# A minibinder against the basic surface of a YlxR domain-containing protein

An arginine near the N-terminus of the target, a YlxR domain-containing protein, stood out in the binding site: it met the binder through salt bridges, hydrogen bonding and nonpolar packing at once. Further arginines and lysines made the surrounding surface strongly basic.

Target sequence: MKQRKVPLRKCIVTQEMRPKSELVRIVRTPEGEVELDLTGKKNGRGAYLSNSEECFLEAKKKDSISRHLQVKLTEEQYDQLEIERKKGRK

Starting sequence of the 63-residue minibinder: SAYDNNLPPDFTWDAFMDMIQEVLAEQGLSLAQLSLAQEQAVEAQLYERFLREEEERKRRERQ

Backbone model:
Amino acid sequence: MKQRKVPLRKCIVTQEMRPKSELVRIVRTPEGEVELDLTGKKNGRGAYLSNSEECFLEAKKKDSISRHLQVKLTEEQYDQLEIERKKGRK
Amino acid sequence: SAYDNNLPPDFTWDAFMDMIQEVLAEQGLSLAQLSLAQEQAVEAQLYERFLREEEERKRRERQ
Repeated sequence: MKQRKVPLRKCIVTQEMRPKSELVRIVRTPEGEVELDLTGKKNGRGAYLSNSEECFLEAKKKDSISRHLQVKLTEEQYDQLEIERKKGRK
Repeated sequence: SAYDNNLPPDFTWDAFMDMIQEVLAEQGLSLAQLSLAQEQAVEAQLYERFLREEEERKRRERQ
């Protein structure tokens, strides 16, 4: 068994374990805001998603982030997160 | 605020998730095997235990 010490997280849409660097982290801040965390340094509970348009569309359709972070996101918030994901990734 | 003020100053949720995975691994389990509800239950149980131990540590320091 290789590399059990590699920091892994589960994508909330695909349910697959992946290295953190391959996922996009969404944080619920102490103030209750939901934000992309591109640095991994934002404080708060995190939800991890695969870095793809398809995954974010599925999360929006099923409201997966709201359920995982126990906060209610609007469709507009999901759209804004996807816009920011595209800007932050090449 | 969604945060509990009893947390140690160096606490991060990212590090807490690593600890949860270590606890599960000691039991032969991983996050991949758990449903969302099971993950949240384990997280809540371990978080509450962590808070109780931190409160007890603070109380002993005052004696």

All structures and changes in binding were computed, and none was confirmed by measurement.

That arginine, target Arg9, faced helix 2 of the binder. Binder helix 1 lay against target Pro30 and Asn43, the loop after helix 2 ran along target Lys10, and helix 3 reached target Arg45, Arg67 and His68. A script chose the replacements, all in the binder. Each mutant was built from and compared with the best design so far, called the template.

## Helix 2 and the flanking contacts

The first mutant, Trp13Tyr with Gln21Asp and Gln40Glu, was predicted to weaken affinity greatly. In helix 2 of the template, Trp13 rested against target Gly44 and Arg45, and Gln21 hydrogen-bonded to the backbone of target Leu8. Gln40 in helix 3 only grazed the target. The mutant could not be placed reliably, but tyrosine offers less packing surface than tryptophan, and aspartate is shorter than glutamine and lacks its hydrogen-bond donor. Either may have mattered.

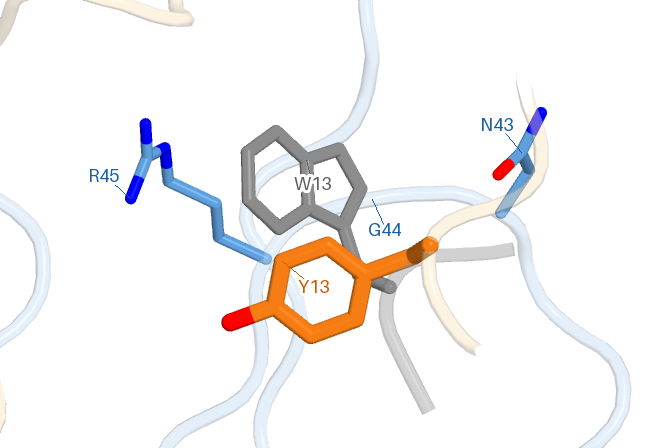
Trp13Tyr on the template pose near target Asn43, Gly44 and Arg45, with the old side chain gray, the new one orange and target residues blue. Each close-up shows one of several predicted models, with close polar atoms joined by dashes; the description keeps to bonds found in a majority of the models.

Asp14His with Tyr47Phe seemed, in the prediction, to hurt binding severely. Asp14 in helix 2 had formed salt bridges with target Arg9 and Lys20 and a hydrogen bond to target Tyr48, whereas binder Tyr47 in helix 3 had no lasting contact. No dependable pose emerged, and the effects of the two replacements could not be separated.

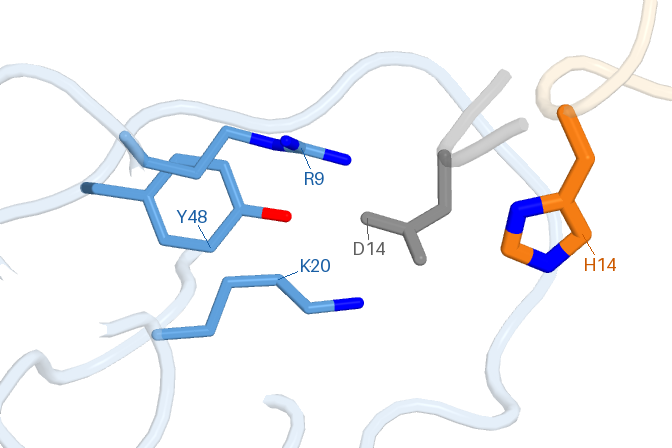
Asp14His on the template pose, with target Arg9, Lys20 and Tyr48.

Carrying Asp4Glu, Asp14His and Gln40Phe, the binder was expected to bind far less readily. Of the original residues, only Asp14 had been firmly engaged. Asp4 in helix 1 had no regular partner, and Gln40 brushed target Arg67, His68 and Gln70. Without a trustworthy pose, the contacts did not identify the cause.

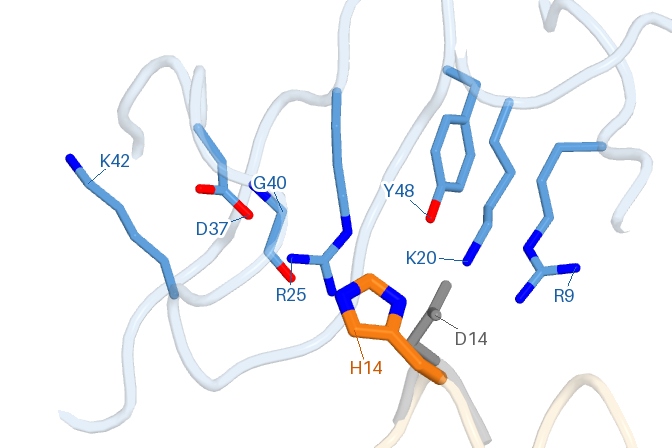
Asp14His on the template pose, among target residues including Arg9, Lys20, Arg25, Gly40 and Tyr48.

Asp14His, Met17Val and Glu43Asp gave a much worse predicted binder. Binder Met17 had lain against target Arg9, and Glu43 in helix 3 had paired with target Arg45. The mutant's position was uncertain. Valine and aspartate are both shorter and less favorable in helices than the residues they replaced, so reach or helix stability may have suffered.

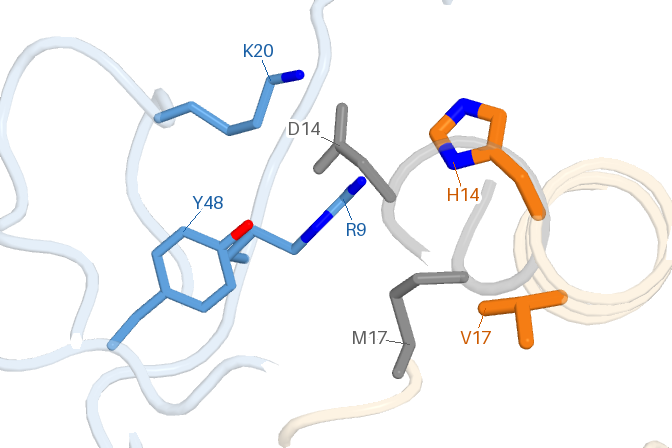
Asp14His and Met17Val on the template pose, with target Arg9, Lys20 and Tyr48.

Tyr3Arg, Leu34Tyr and Glu39Val sharply lowered the computed affinity. Tyr3 in helix 1 had contacted target Pro30, Asn43 and Gly44. Target Lys10 had been held by the backbone of loop residue Leu34 and by a salt bridge from Glu39 in helix 3. No clear pose remained. Adding a positive charge while removing a negative one plausibly suited this basic surface poorly.

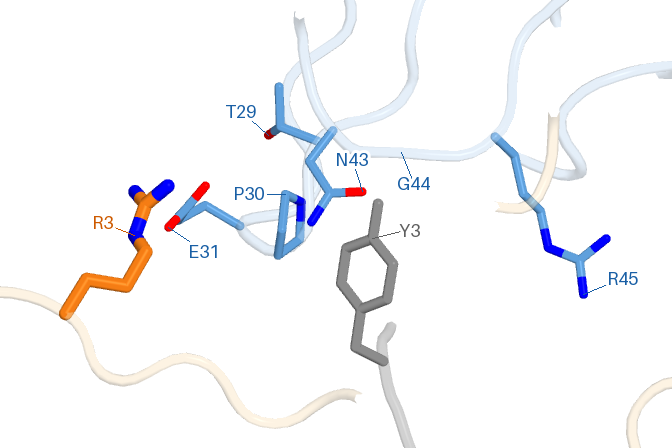
Tyr3Arg on the template pose, with target residues including Pro30, Asn43, Gly44 and Arg45.

Asp14Leu with Ala32Gln appeared to damage modelled binding badly. Leucine could not reproduce the polar side-chain contacts of Asp14, and glutamine added bulk where Ala32, in the binder loop, had sat against target Met17. Both explanations remained inferences, because the mutant had no reliable placement.

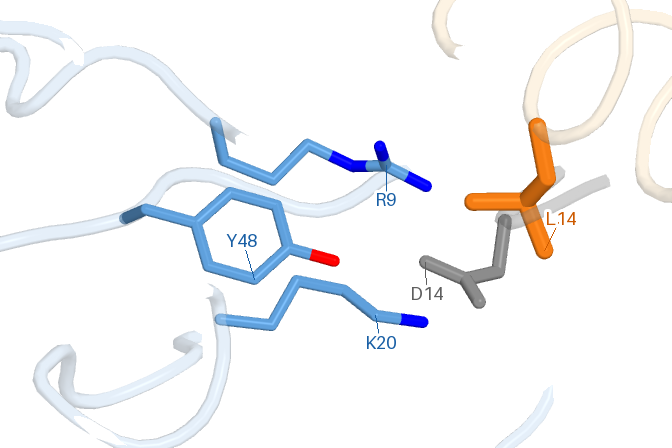
Asp14Leu on the template pose, beside target Arg9, Lys20 and Tyr48.

With Asp14Asn, Asp18Asn and Leu36Ala, the binder was predicted to engage the target much less readily. The asparagines kept the approximate shape of the helix 2 aspartates but lost the charge that had paired with target Arg9. Alanine removed most of the helix 3 side chain that had covered target Arg67 and His68. The pose was unresolved, and lost attraction and lost packing could both have contributed.

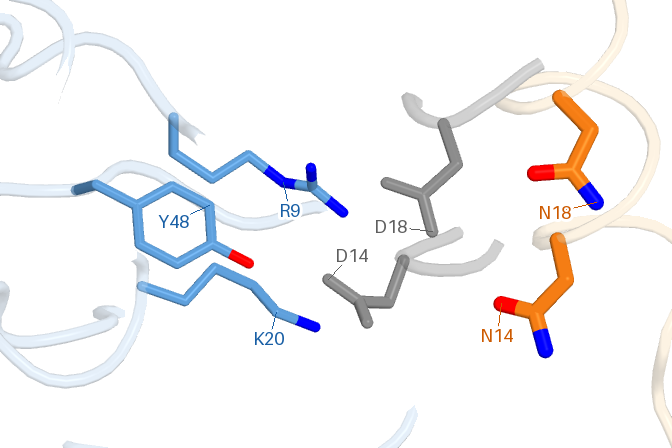
Asp14Asn and Asp18Asn on the template pose, with target Arg9, Lys20 and Tyr48.

## Helices 1 and 2

Ala2Pro with Met19Ala produced essentially no change in predicted binding. Ala2 in helix 1 had only skimmed target Arg28 and Pro30, and proline made no persistent contact. Position 19 in helix 2 had no steady partner before or after. Binder Tyr3 also lost its packing against target Pro30 and Gly44, which suggested that this packing contributed little. The starting design remained the template.

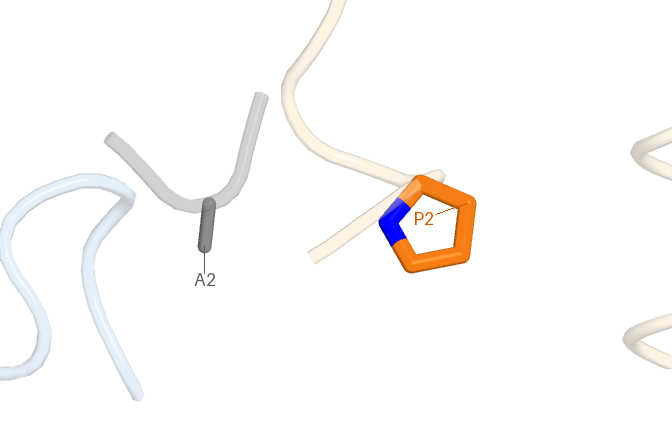
Ala2Pro, with the old binder laid onto the new pose and no target residue close enough to draw.

Asp4Glu, Asp14His and Met19Phe improved predicted affinity. Glu4, one methylene longer than aspartate, now formed salt bridges with target Arg28 and Arg45. His14 gave up the ionic contacts of Asp14 and its bond to target Tyr48 but kept the backbone hydrogen bond to target Arg9. It also hydrogen-bonded to target Lys20 and the Gly40 backbone, and lay against target Arg25. Phe19 made no stable contact, while binder Tyr3 and Met17 lost packing.

This mutant became the template. Its new contacts offered a plausible reason for the gain, but not a full one, because Glu4 and His14 had fared very poorly together when accompanied by Met19 and Phe40.

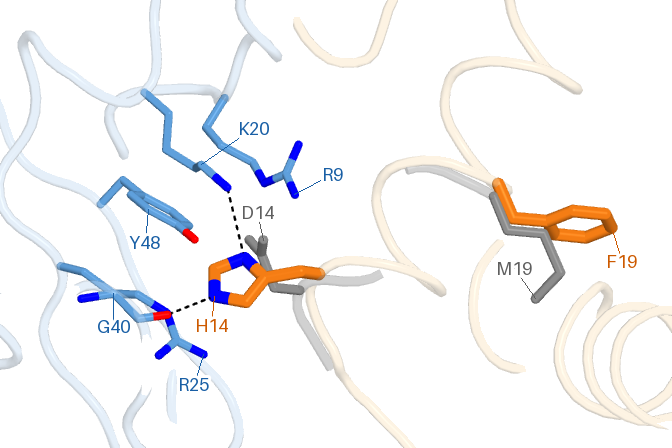
Asp14His and Met19Phe, with target Arg9, Lys20, Arg25, Gly40 and Tyr48.

## The helix 2 face and the loops

Ser1Gly, Trp13Phe and Gln40Ile seemed very harmful to computed binding. Ser1 had bonded to target Gln70 through its backbone, which glycine retains, and Gln40 had been peripheral. The smaller ring at position 13, opposite target Gly44 and Arg45, was therefore a reasonable suspect, although no convincing pose was available to support this.

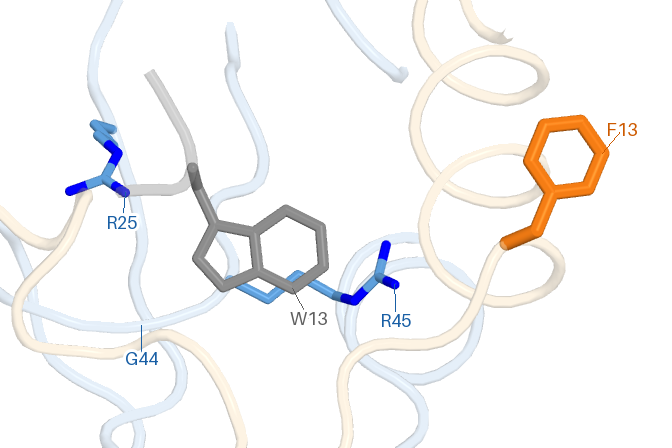
Trp13Phe on the template pose, with target Arg25, Gly44 and Arg45.

After Trp13Tyr and Leu34Glu, the binder was expected to bind far less readily. The complex could not be modelled with confidence. Leu34 had contacted target Lys10 through its backbone, though glutamate might still have disturbed the loop. Every mutant with a smaller ring at position 13 had now fared badly, consistent with a preference for the broad indole over target Gly44 and Arg45, but none had changed that position alone.

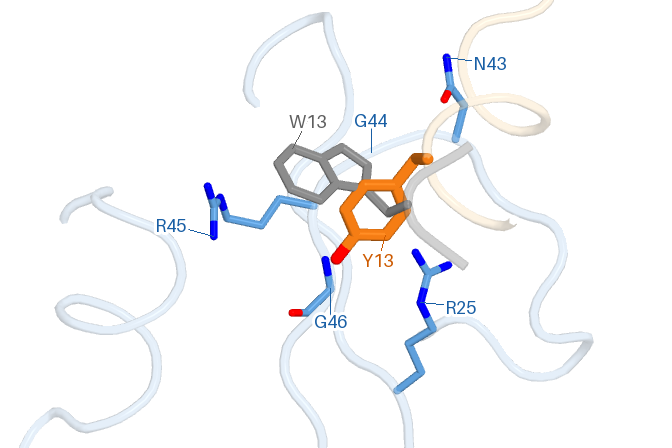
Trp13Tyr on the template pose, with target Arg25 and Asn43 through Gly46.

His14Tyr, Asp18Asn and Leu31Tyr made a far poorer binder in the prediction. Tyrosine may have been too large for the space His14 occupied among target Lys20, Arg25 and Gly40. Asn18 could not keep the salt bridge to target Arg9, and Tyr31 enlarged a loop residue that had fitted against target Met17. No credible pose distinguished these possibilities.

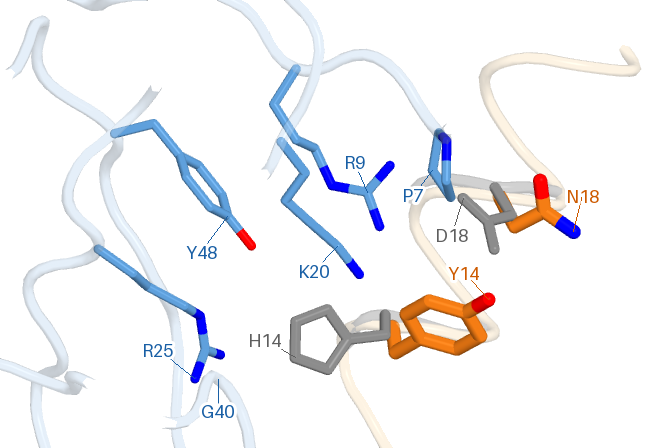
His14Tyr and Asp18Asn on the template pose, with target residues including Arg9, Lys20, Arg25 and Gly40.

Ser1Tyr with Gln21Trp was computed to reduce affinity steeply. Both put large rings in place of polar residues, one at the terminus beside target Gln70 and one in helix 2. The mutant had no well-defined placement, but tryptophan probably could not mimic the hydrogen bond from Gln21 to the backbone of target Leu8.

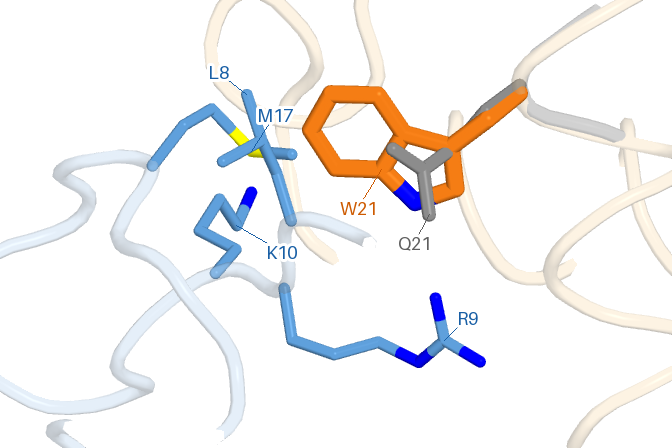
Gln21Trp on the template pose, with target Leu8, Arg9, Lys10 and Met17.

## Helix 3 and the target patch around Arg45 and His68

Phe11Leu with Glu43Asn appeared to impair predicted binding heavily. Phe11, in the loop before helix 2, had made only glancing contact with target Asn43, whereas Glu43 had formed a salt bridge with target Arg45. The pose was uncertain. A shorter, neutral asparagine could not keep that ion pair, although an effect of Leu11 on the binder's fold was also possible.

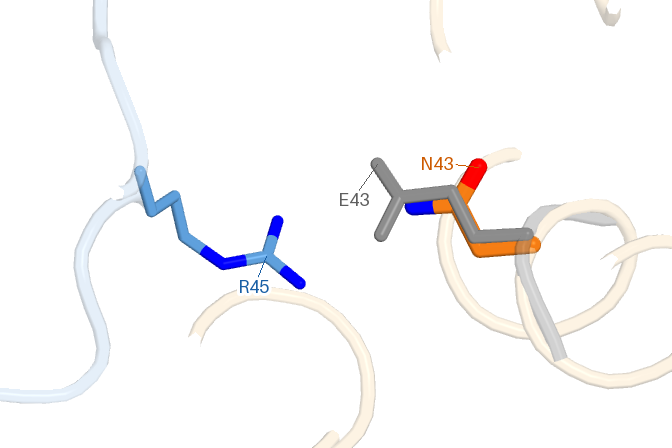
Glu43Asn on the template pose, opposite target Arg45.

With Thr12Asp and Gln40Phe, the binder was predicted to bind far more readily. Gln40 had scarcely reached the target, but Phe40 packed against target His68 and Gln70, presumably filling space that glutamine had left open. Loop position 12 had no steady contact in either form, although aspartate might have stabilized the start of helix 2 or complemented the target's charge. Elsewhere, binder Pro9 gained a backbone hydrogen bond to target Asn43, and binder Met17 again rested on target Arg9. Neither replacement could be credited alone, and both were carried into the new template.

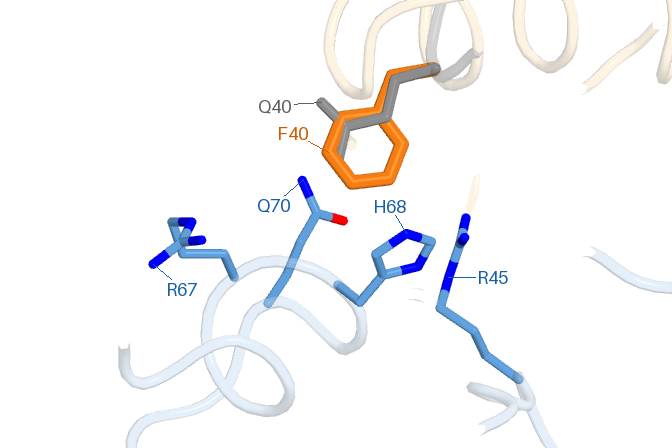
Gln40Phe, with target Arg45, Arg67, His68 and Gln70.

Phe40Arg with Glu43Gly yielded a much worse modelled binder. Arg40 still packed against target Gln70 and hydrogen-bonded to the backbone of target His68, but it brought a positive charge up against target Arg45. Glycine simultaneously removed the salt bridge to that arginine, and binder Tyr3 lost a hydrogen bond to it. Trading attraction for repulsion probably outweighed the new contacts.

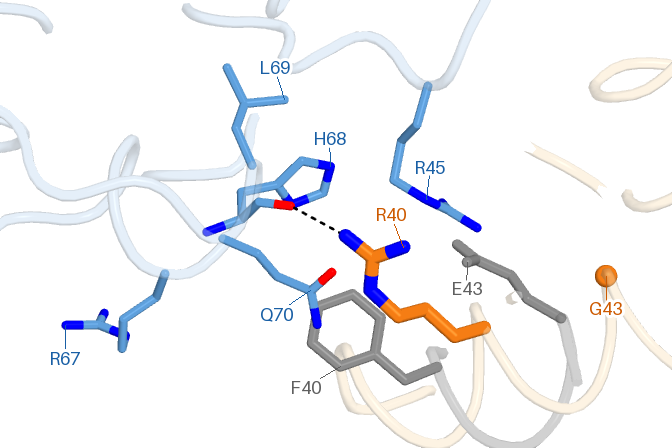
Phe40Arg and Glu43Gly, with target Arg45 and Arg67 through Gln70.

Asp18Glu, Glu22Val and Phe40Ile greatly weakened predicted affinity. Glu18 kept its charge, but its extra length may have misaligned the salt bridge to target Arg9. Glu22 in helix 2 had no consistent contact, though valine removed a negative charge. Isoleucine lacked the flat ring that had lain on target His68 and Gln70. No reliable pose was obtained, and the template was retained.

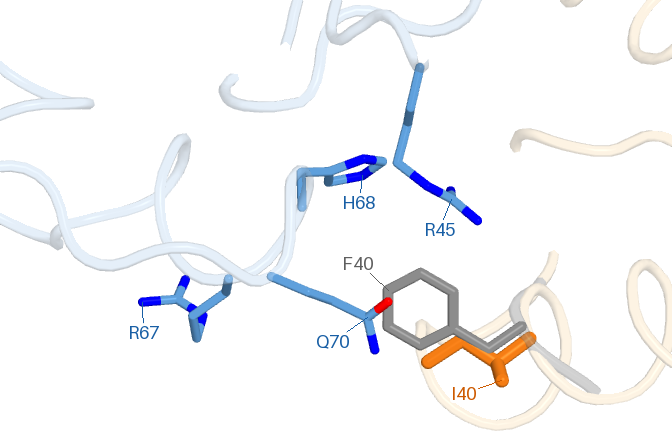
Phe40Ile on the template pose, with target Arg45, Arg67, His68 and Gln70.

## The interface as a whole

The best design overall carried Asp4Glu, Thr12Asp, Asp14His, Met19Phe and Gln40Phe. It was predicted to bind far better than the start, and its interface was modelled with confidence.

Final sequence: SAYENNLPPDFDWHAFMDFIQEVLAEQGLSLAQLSLAQEFAVEAQLYERFLREEEERKRRERQ

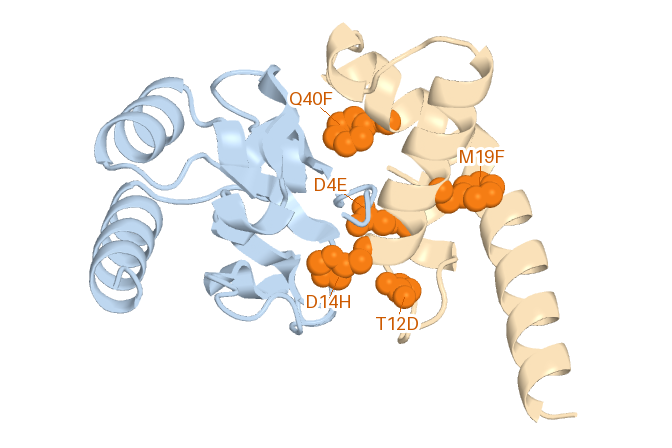
The whole final complex, with the target pale blue, the binder pale orange and side chains that differ from the start as orange spheres.

Three of these replacements, Asp4Glu, Asp14His and Gln40Phe, had together made an early mutant far worse in the prediction. The final design differed from it only by Asp12 and Phe19, neither of which steadily touched the target. The contacts did not explain this reversal, and because replacements always came in groups, preferences at single positions remained inferences.

The predictions favored acidic binder residues within reach of the target's basic ones: Glu4 for Arg28 and Arg45, Asp18 for Arg9, Glu39 for Lys10, and Glu43 for Arg45. They also favored broad aromatic packing, with Trp13 on target Gly44 and Arg45 and Phe40 on target His68 and Gln70, supported by binder Met17 and Leu36. Position 14 accommodated a hydrogen-bonding aspartate or, in a suitable background, histidine. Binder Gln21 and the backbones of Leu31 and Leu34 secured the target strand from Leu8 to Lys10.

The predictions disfavored mutants that neutralized or shortened the acids at positions 18, 39 and 43, placed arginine near target Arg45, shrank the ring at position 13, or added bulk at positions 21, 31 and 32.